Interviewer: The target is a DUF302 domain-containing protein from Parvularcula: MGASLMKYVIMGLSLAVVASCNGGHSDADTAAAAESQMVRKSVIQDRFPVTESQYDFSGTMAALFEALDRRDLTVFAVIDHQAGAQSVDMELGANSLVIFGNPALGTPLLQSEPLVGAELPLKALVYEHNGKVNLALSGAPFLQRAYLLGEDEAIIKQIDETMRSIASEATGDQ

The starting design is a 69-residue minibinder: MPKVSPTIKFLMDVLREAIKKSKDPELIKAAKKLLKKLIKKVENGDADYVIKNEKDAKVFIKALRVVKQ

The two are predicted to dock like this:
Amino acid sequence: MGASLMKYVIMGLSLAVVASCNGGHSDADTAAAAESQMVRKSVIQDRFPVTESQYDFSGTMAALFEALDRRDLTVFAVIDHQAGAQSVDMELGANSLVIFGNPALGTPLLQSEPLVGAELPLKALVYEHNGKVNLALSGAPFLQRAYLLGEDEAIIKQIDETMRSIASEATGDQ
Amino acid sequence: MPKVSPTIKFLMDVLREAIKKSKDPELIKAAKKLLKKLIKKVENGDADYVIKNEKDAKVFIKALRVVKQ
């Protein structure tokens, strides 16, 4: 559990606090906020599994591109969120999105569920946070659950294995 | 004036090194063209979309292969 409670929506159920306002919040509000935050963390971690890199930022980027190239995965775009922030005089640590894919991987999913096109192409995010470099990749188990791709088990397994191997190679994590 | 992120620096460094190291005139030509695009994006403050298409991505990946050798 380790994360702090969200301060926006607070609902509590198990605590013995009466319904009077407590700075605008009750124990029911506090419990609901904690539950909501736990659900959000689970969804985020499943959607884009994060691996800490053993390399610096440029090393992680290079290893990521090499891992994609080794698998004949096409890079469609690179978006530099830090450069975007700098263009409006705002501060951001290094944060770059690599959009990549292969029609052979994506087309079967799109044939099963066109809405998955909102999640494709696959994505890698390389970012700095608290002095550490991280790699986040599209999560195949999340896609399967969120878009009801149960009949696509073989392609989901292939994507999952591919993403895990990319994560290992790009971060030096074994 | 222009801001250079770690990502843009990485991309430019790879392209510059490939231009120096490559023996392939077509790659040198393409890498110079891509480098010029990146420099122009930084100068124009339009640097967040640093690679916009598959063609430019392939040029960068070929450059990265050269640098790795």

Where do they meet?

Designer: Along the target's strand from Thr74 to Asp80, its helix from Phe57 to Asp69, and a shorter helix beginning at His81. The binder offers its first and third helices and the loop before the third. Every structure and change in binding here is computed, not measured.

Interviewer: The first step is D48Y. In that loop, Asp48 makes a backbone hydrogen bond with target Asp80 and touches Gly84. Does the mutation improve binding?

Designer: Yes, a predicted improvement, and it becomes the running best. Tyrosine keeps those contacts, lies against target Ile79, Asp80 and His81, and hydrogen-bonds to His81. Covering more surface probably helps, as may removing a negative charge near Asp80.

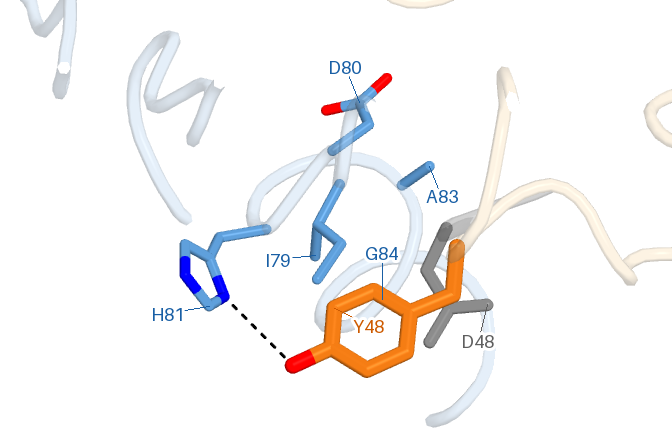
D48Y beside target Ile79, Asp80, His81, Ala83 and Gly84, with the old side chain gray, the new orange and the target blue. These views use one predicted model apiece and draw its polar contacts as dashes; some don't hold up in repeat predictions, and the text doesn't count them.

Interviewer: Binder Ile51, in the same loop, touches target Val78 and pairs with its backbone. Would I51L hurt binding?

Designer: Yes, it's predicted to hurt, so isoleucine stays. Leucine makes the same contacts, which leaves the loss unexplained.

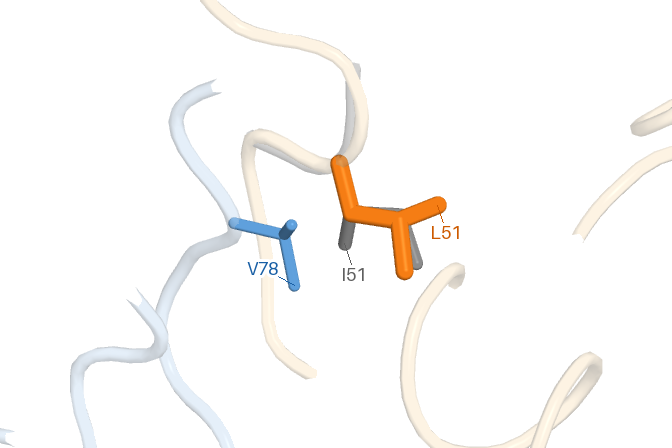
I51L beside target Val78.

Interviewer: Binder Tyr48 covers the target's His81 region, while Val50 touches and backbone-bonds to target Val78. How does Y48F+V50N change affinity?

Designer: It probably lowers it sharply, and both are dropped. Phe48 loses the hydrogen bond to target His81 and the Gly84 contact; Asn50 still meets target Val78 and also touches Asp80. The missing hydroxyl or a polar amide against valine could be responsible.

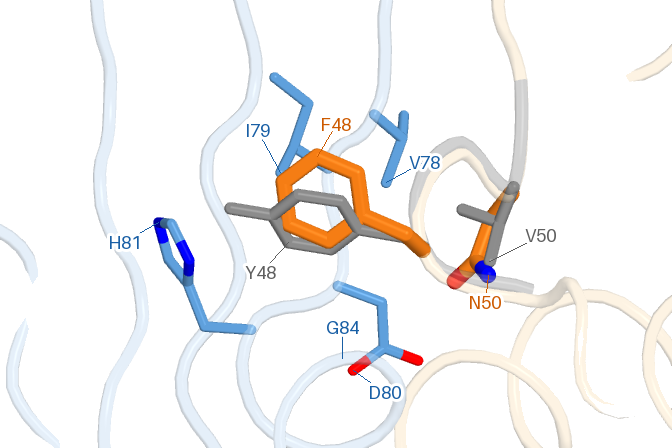
Y48F+V50N with target Val78, Ile79, Asp80, His81 and Gly84.

Interviewer: Leu64, on the binder's third helix, rests against target Ala62. If L64A were the only change, would binding remain the same?

Designer: No, it's predicted to fall steeply, so leucine stays. No reliable bound structure emerges. Alanine may be too small to fill the space between the helices.

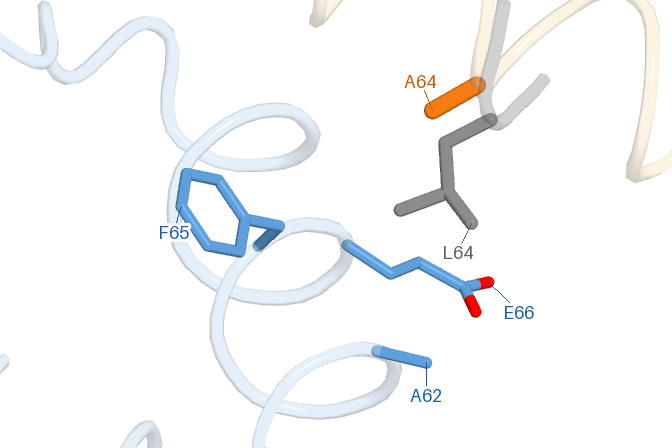
L64A with target Ala62, Phe65 and Glu66.

Interviewer: Pro6, on the binder's first helix, touches target Phe57 and Ala94. True or false: P6D would favor binding.

Designer: True, as modelled, and it carries forward. Aspartate keeps both contacts and adds backbone and side-chain hydrogen bonds with target Gln82, a plausible source of the gain. Binder Lys3 also gains a salt bridge to target Glu91.

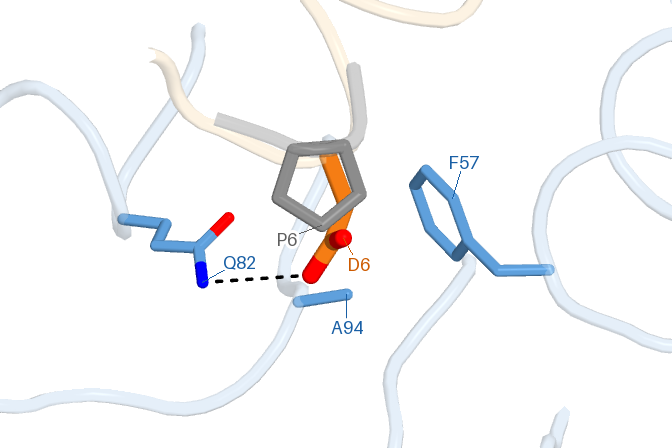
P6D with target Phe57, Gln82 and Ala94.

Interviewer: Ala47, in the binder's loop, only grazes target Asp80 and Ala83. Is A47I an improvement?

Designer: No, a predicted regression, so alanine remains. Isoleucine sits more fully against target Ala83, which doesn't explain the loss; perhaps its branching suits the loop poorly.

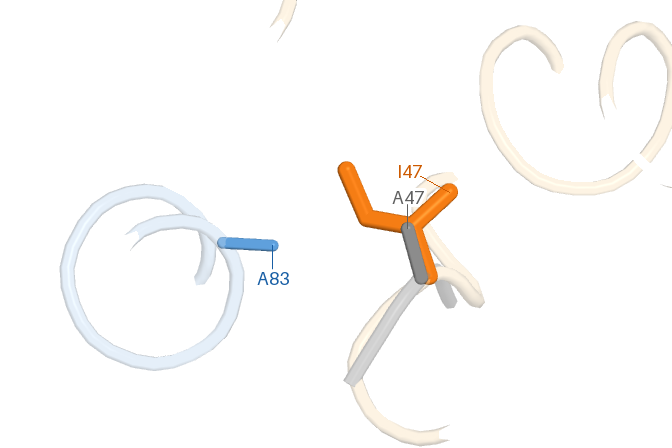
A47I beside target Ala83.

Interviewer: Binder Phe10, on the first helix, nestles among target Ser58, Met61, Ala62 and Phe65. Binder Ile51 meets target Val78, and Phe60, on the third helix, meets target Phe65. Would F10Y+I51M+F60Y hurt?

Designer: Yes, it's predicted to hurt badly, and none is kept. The binder can't be placed with confidence. Burying hydroxyls in a greasy patch could be costly, but methionine may share the blame.

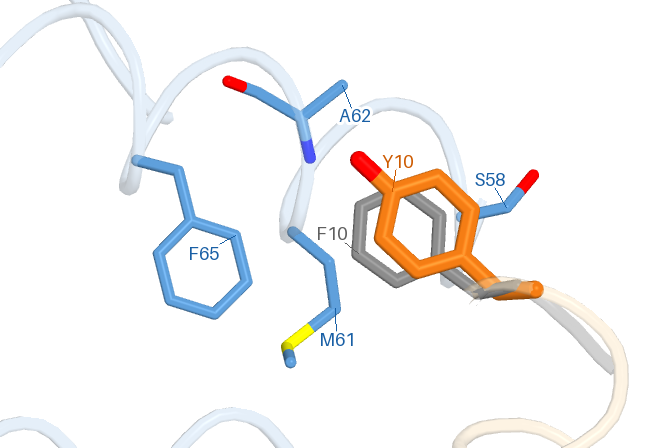
F10Y with target Ser58, Met61, Ala62 and Phe65.

Interviewer: On the binder's first helix, Thr7 touches target Asp80 and Ser96, and Phe10 sits against the target helix. What does T7F+F10V do to affinity?

Designer: It probably lowers it greatly, so the pair is discarded. Phe7 reaches target Phe57, Met61 and Val78, but Val10 retains only target Ser58, and binder Val50, Leu64 and Leu64's helix neighbor Lys68 lose contacts. A ring at position 7 apparently can't replace the one at 10.

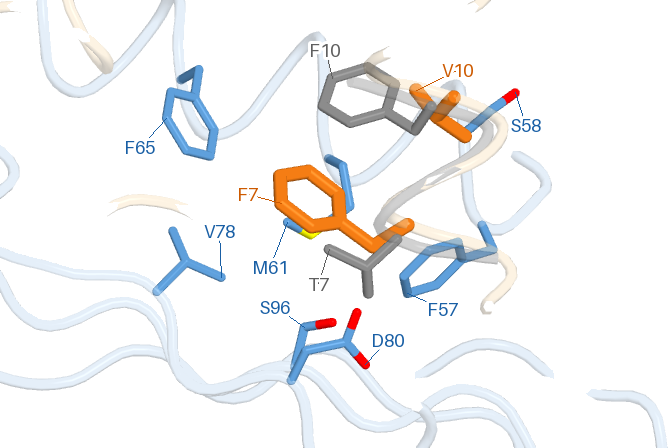
T7F+F10V with target Phe57, Ser58, Met61, Phe65, Val78, Asp80 and Ser96.

Interviewer: Binder Thr7, Tyr48 and Ile51 contact target Ser96, His81 and Val78 respectively. With T7H+Y48T+I51D, would binding remain the same?

Designer: No, a large decrease is predicted, and the running best stands. His7 hydrogen-bonds to target Ser96, but the binder's loop loses backbone bonds from positions 48, 51 and 53. Peeling away from the target strand is the likely cost, though no single mutation can be blamed.

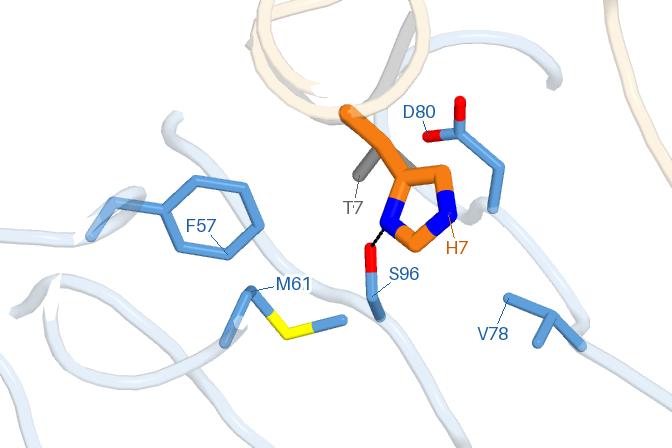
T7H with target Phe57, Met61, Val78, Asp80 and Ser96.

Interviewer: Glu54 starts the binder's third helix, against target Thr74 and Phe76. True or false: E54P would favor binding.

Designer: False; predicted binding is about the same, and it isn't adopted. Proline touches the same residues, and is often tolerated at the start of a helix.

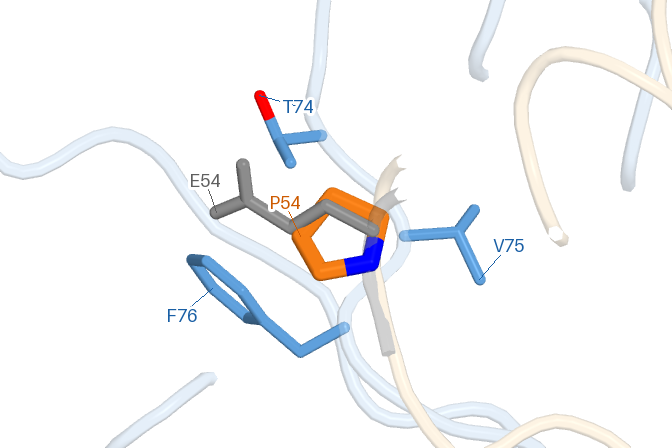
E54P with target Thr74, Val75 and Phe76.

Interviewer: Ile8, on the binder's first helix, just brushes target Asp80. Is I8V an improvement?

Designer: No, modelled binding is neither better nor worse, so isoleucine stays. Valine is equally peripheral, which probably explains it.

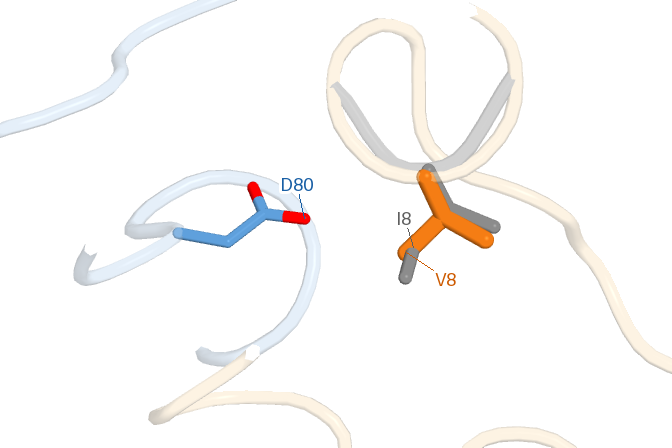
I8V near target Asp80.

Interviewer: Binder Thr7 still lies by target Asp80 and Ser96, and Phe10 against the target helix. Would T7Y+F10V hurt?

Designer: Yes, severely by prediction, and neither is kept. There is no trustworthy bound arrangement to inspect. Both steps containing F10V suggest that the phenylalanine matters, but both also put a bulky ring at position 7.

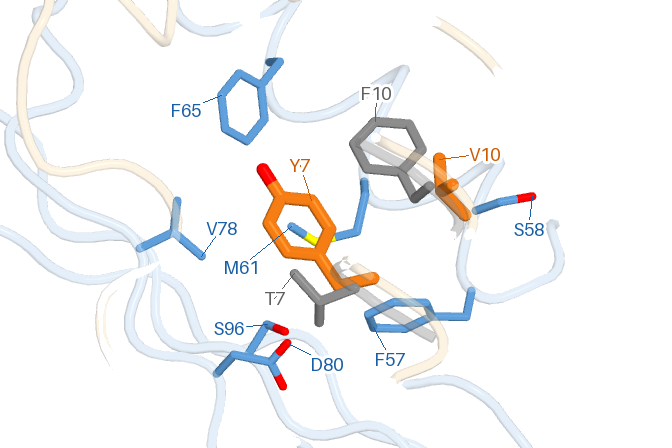
T7Y+F10V with target Phe57, Ser58, Met61, Phe65, Val78, Asp80 and Ser96.

Interviewer: Gly45, in the binder's loop, hardly reaches target Ser87. How does G45Y change affinity?

Designer: It probably leaves it unchanged, and glycine remains. Tyrosine leans on target Ser87 while binder Leu64 loses touch with target Phe65, so the effects may cancel.

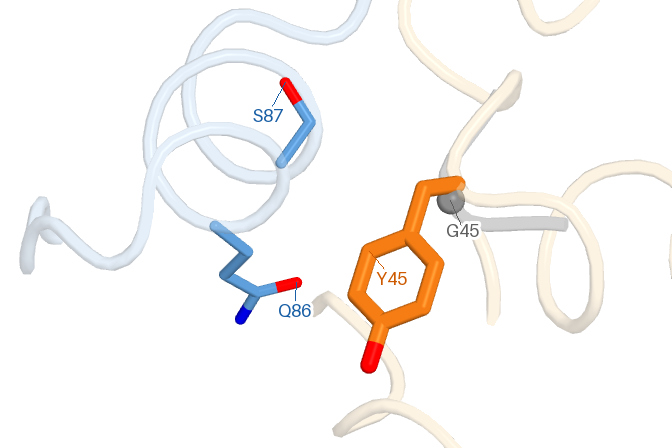
G45Y near target Gln86 and Ser87.

Interviewer: Tyr49 in the binder's loop touches target Ile79, and Lys68 on its third helix touches target Glu66. With Y49Q+K68L, would binding stay the same?

Designer: No, it's expected to increase, and both join the running best. Each new residue keeps the same partner, and binder Lys3 loses its salt bridge, so the contacts don't account for the gain.

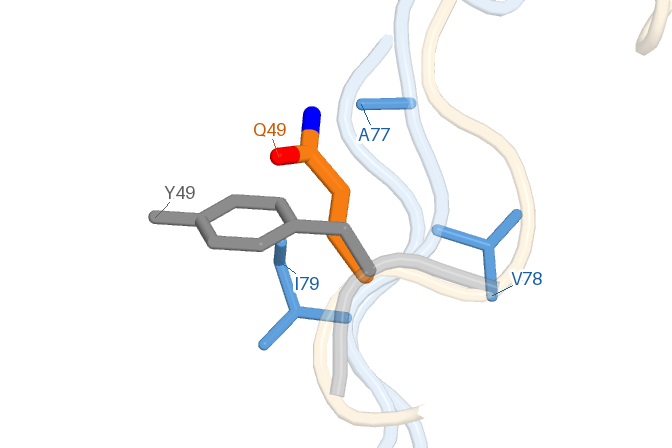
Y49Q with target Ala77, Val78 and Ile79.

Interviewer: Binder Tyr48 spans target Ile79, Asp80, His81 and Gly84. True or false: reverting it with Y48D would favor binding.

Designer: False; it should disfavor binding in the prediction, so tyrosine stays. Aspartate holds only the backbone bond to target Asp80, and binder Gln49 and Glu54 lose contacts too. The ring may help seat the whole loop.

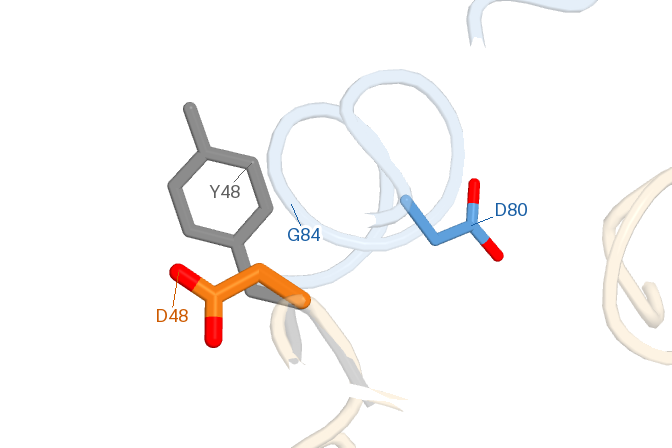
Y48D near target Asp80 and Gly84, with the old binder laid onto the new pose.

Interviewer: Binder Val50 touches target Val78 and Asp80, backbone-bonding to the former. Further along the loop, Lys52 skims target Phe76, and binder Glu54 meets target Thr74 and Phe76. Does V50P+K52E+E54P improve binding?

Designer: Yes, a computed improvement, and all three carry forward. Their neighbors are unchanged, though Pro50, lacking an amide hydrogen, gives up the backbone bond. Proline might stiffen the loop in a useful shape. E54P alone was neutral earlier, hinting that the other mutations or the combination matter.

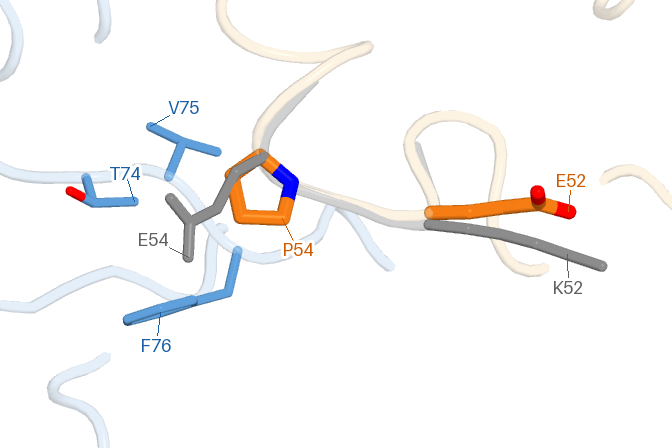
K52E+E54P near target Thr74, Val75 and Phe76, with the old binder laid onto the new pose.

Interviewer: On the binder's third helix, Ala57 touches target Val75 and Phe60 touches target Phe65. Would A57Q+F60M hurt?

Designer: Yes, it's predicted to hurt a great deal, and both are rejected. Gln57 reaches target Val75 and Phe65, and Met60 still meets Phe65, while binder Thr7 slips off target Ser96. Glutamine may crowd a nonpolar spot, or methionine may replace the ring poorly.

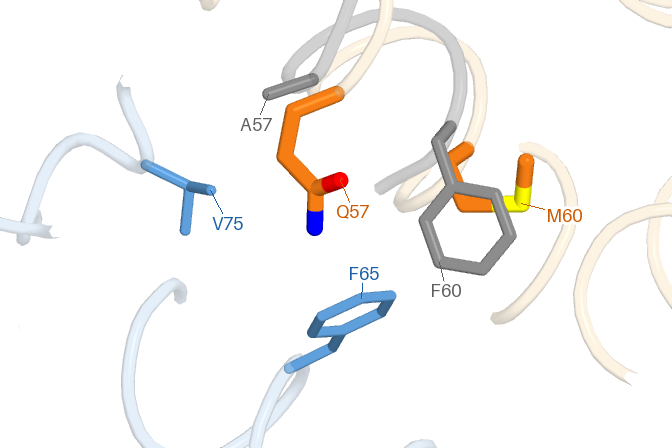
A57Q+F60M with target Phe65 and Val75.

Interviewer: Which design is best overall?

Designer: The one carrying P6D+D48Y+Y49Q+V50P+K52E+E54P+K68L, with a confidently modelled interface and far better predicted binding than the start: MPKVSDTIKFLMDVLREAIKKSKDPELIKAAKKLLKKLIKKVENGDAYQPIENPKDAKVFIKALRVVLQ

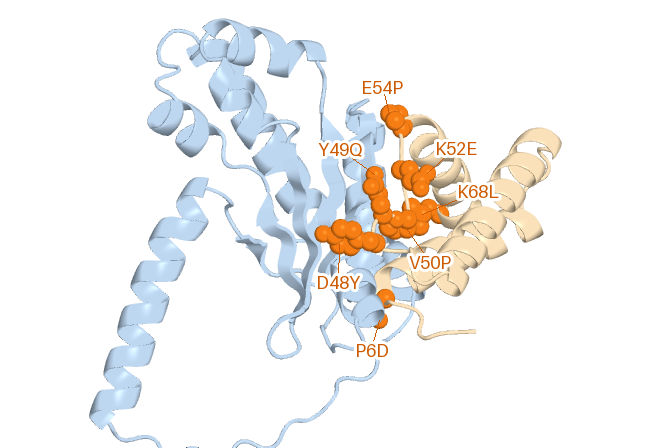
The final complex, target pale blue and binder pale orange, with side chains that differ from the start as orange spheres.

Interviewer: So what does this target want from a binder?

Designer: The predictions favor a loop lying along the target strand, with binder Tyr48, Ile51 and Asn53 backbone-bonded to target Asp80, Val78 and Phe76. Tyrosine is preferred to aspartate at 48, and isoleucine to leucine at 51. Prolines fit at 50 and 54.

They also favor large hydrophobic side chains, binder Phe10, Phe60, Ile61 and Leu64, around target Phe65. At the margins, binder Asp6 hydrogen-bonds to target Gln82, binder Thr7 to target Ser96, and binder Arg65 pairs with target Asp69.

They argue against shrinking binder Leu64 to alanine or enlarging Ala47 to isoleucine. Less certainly, since these mutations came in groups, they disfavor rings at 7, replacing the phenylalanines at 10 and 60, and polar side chains at 50, 51 or 57.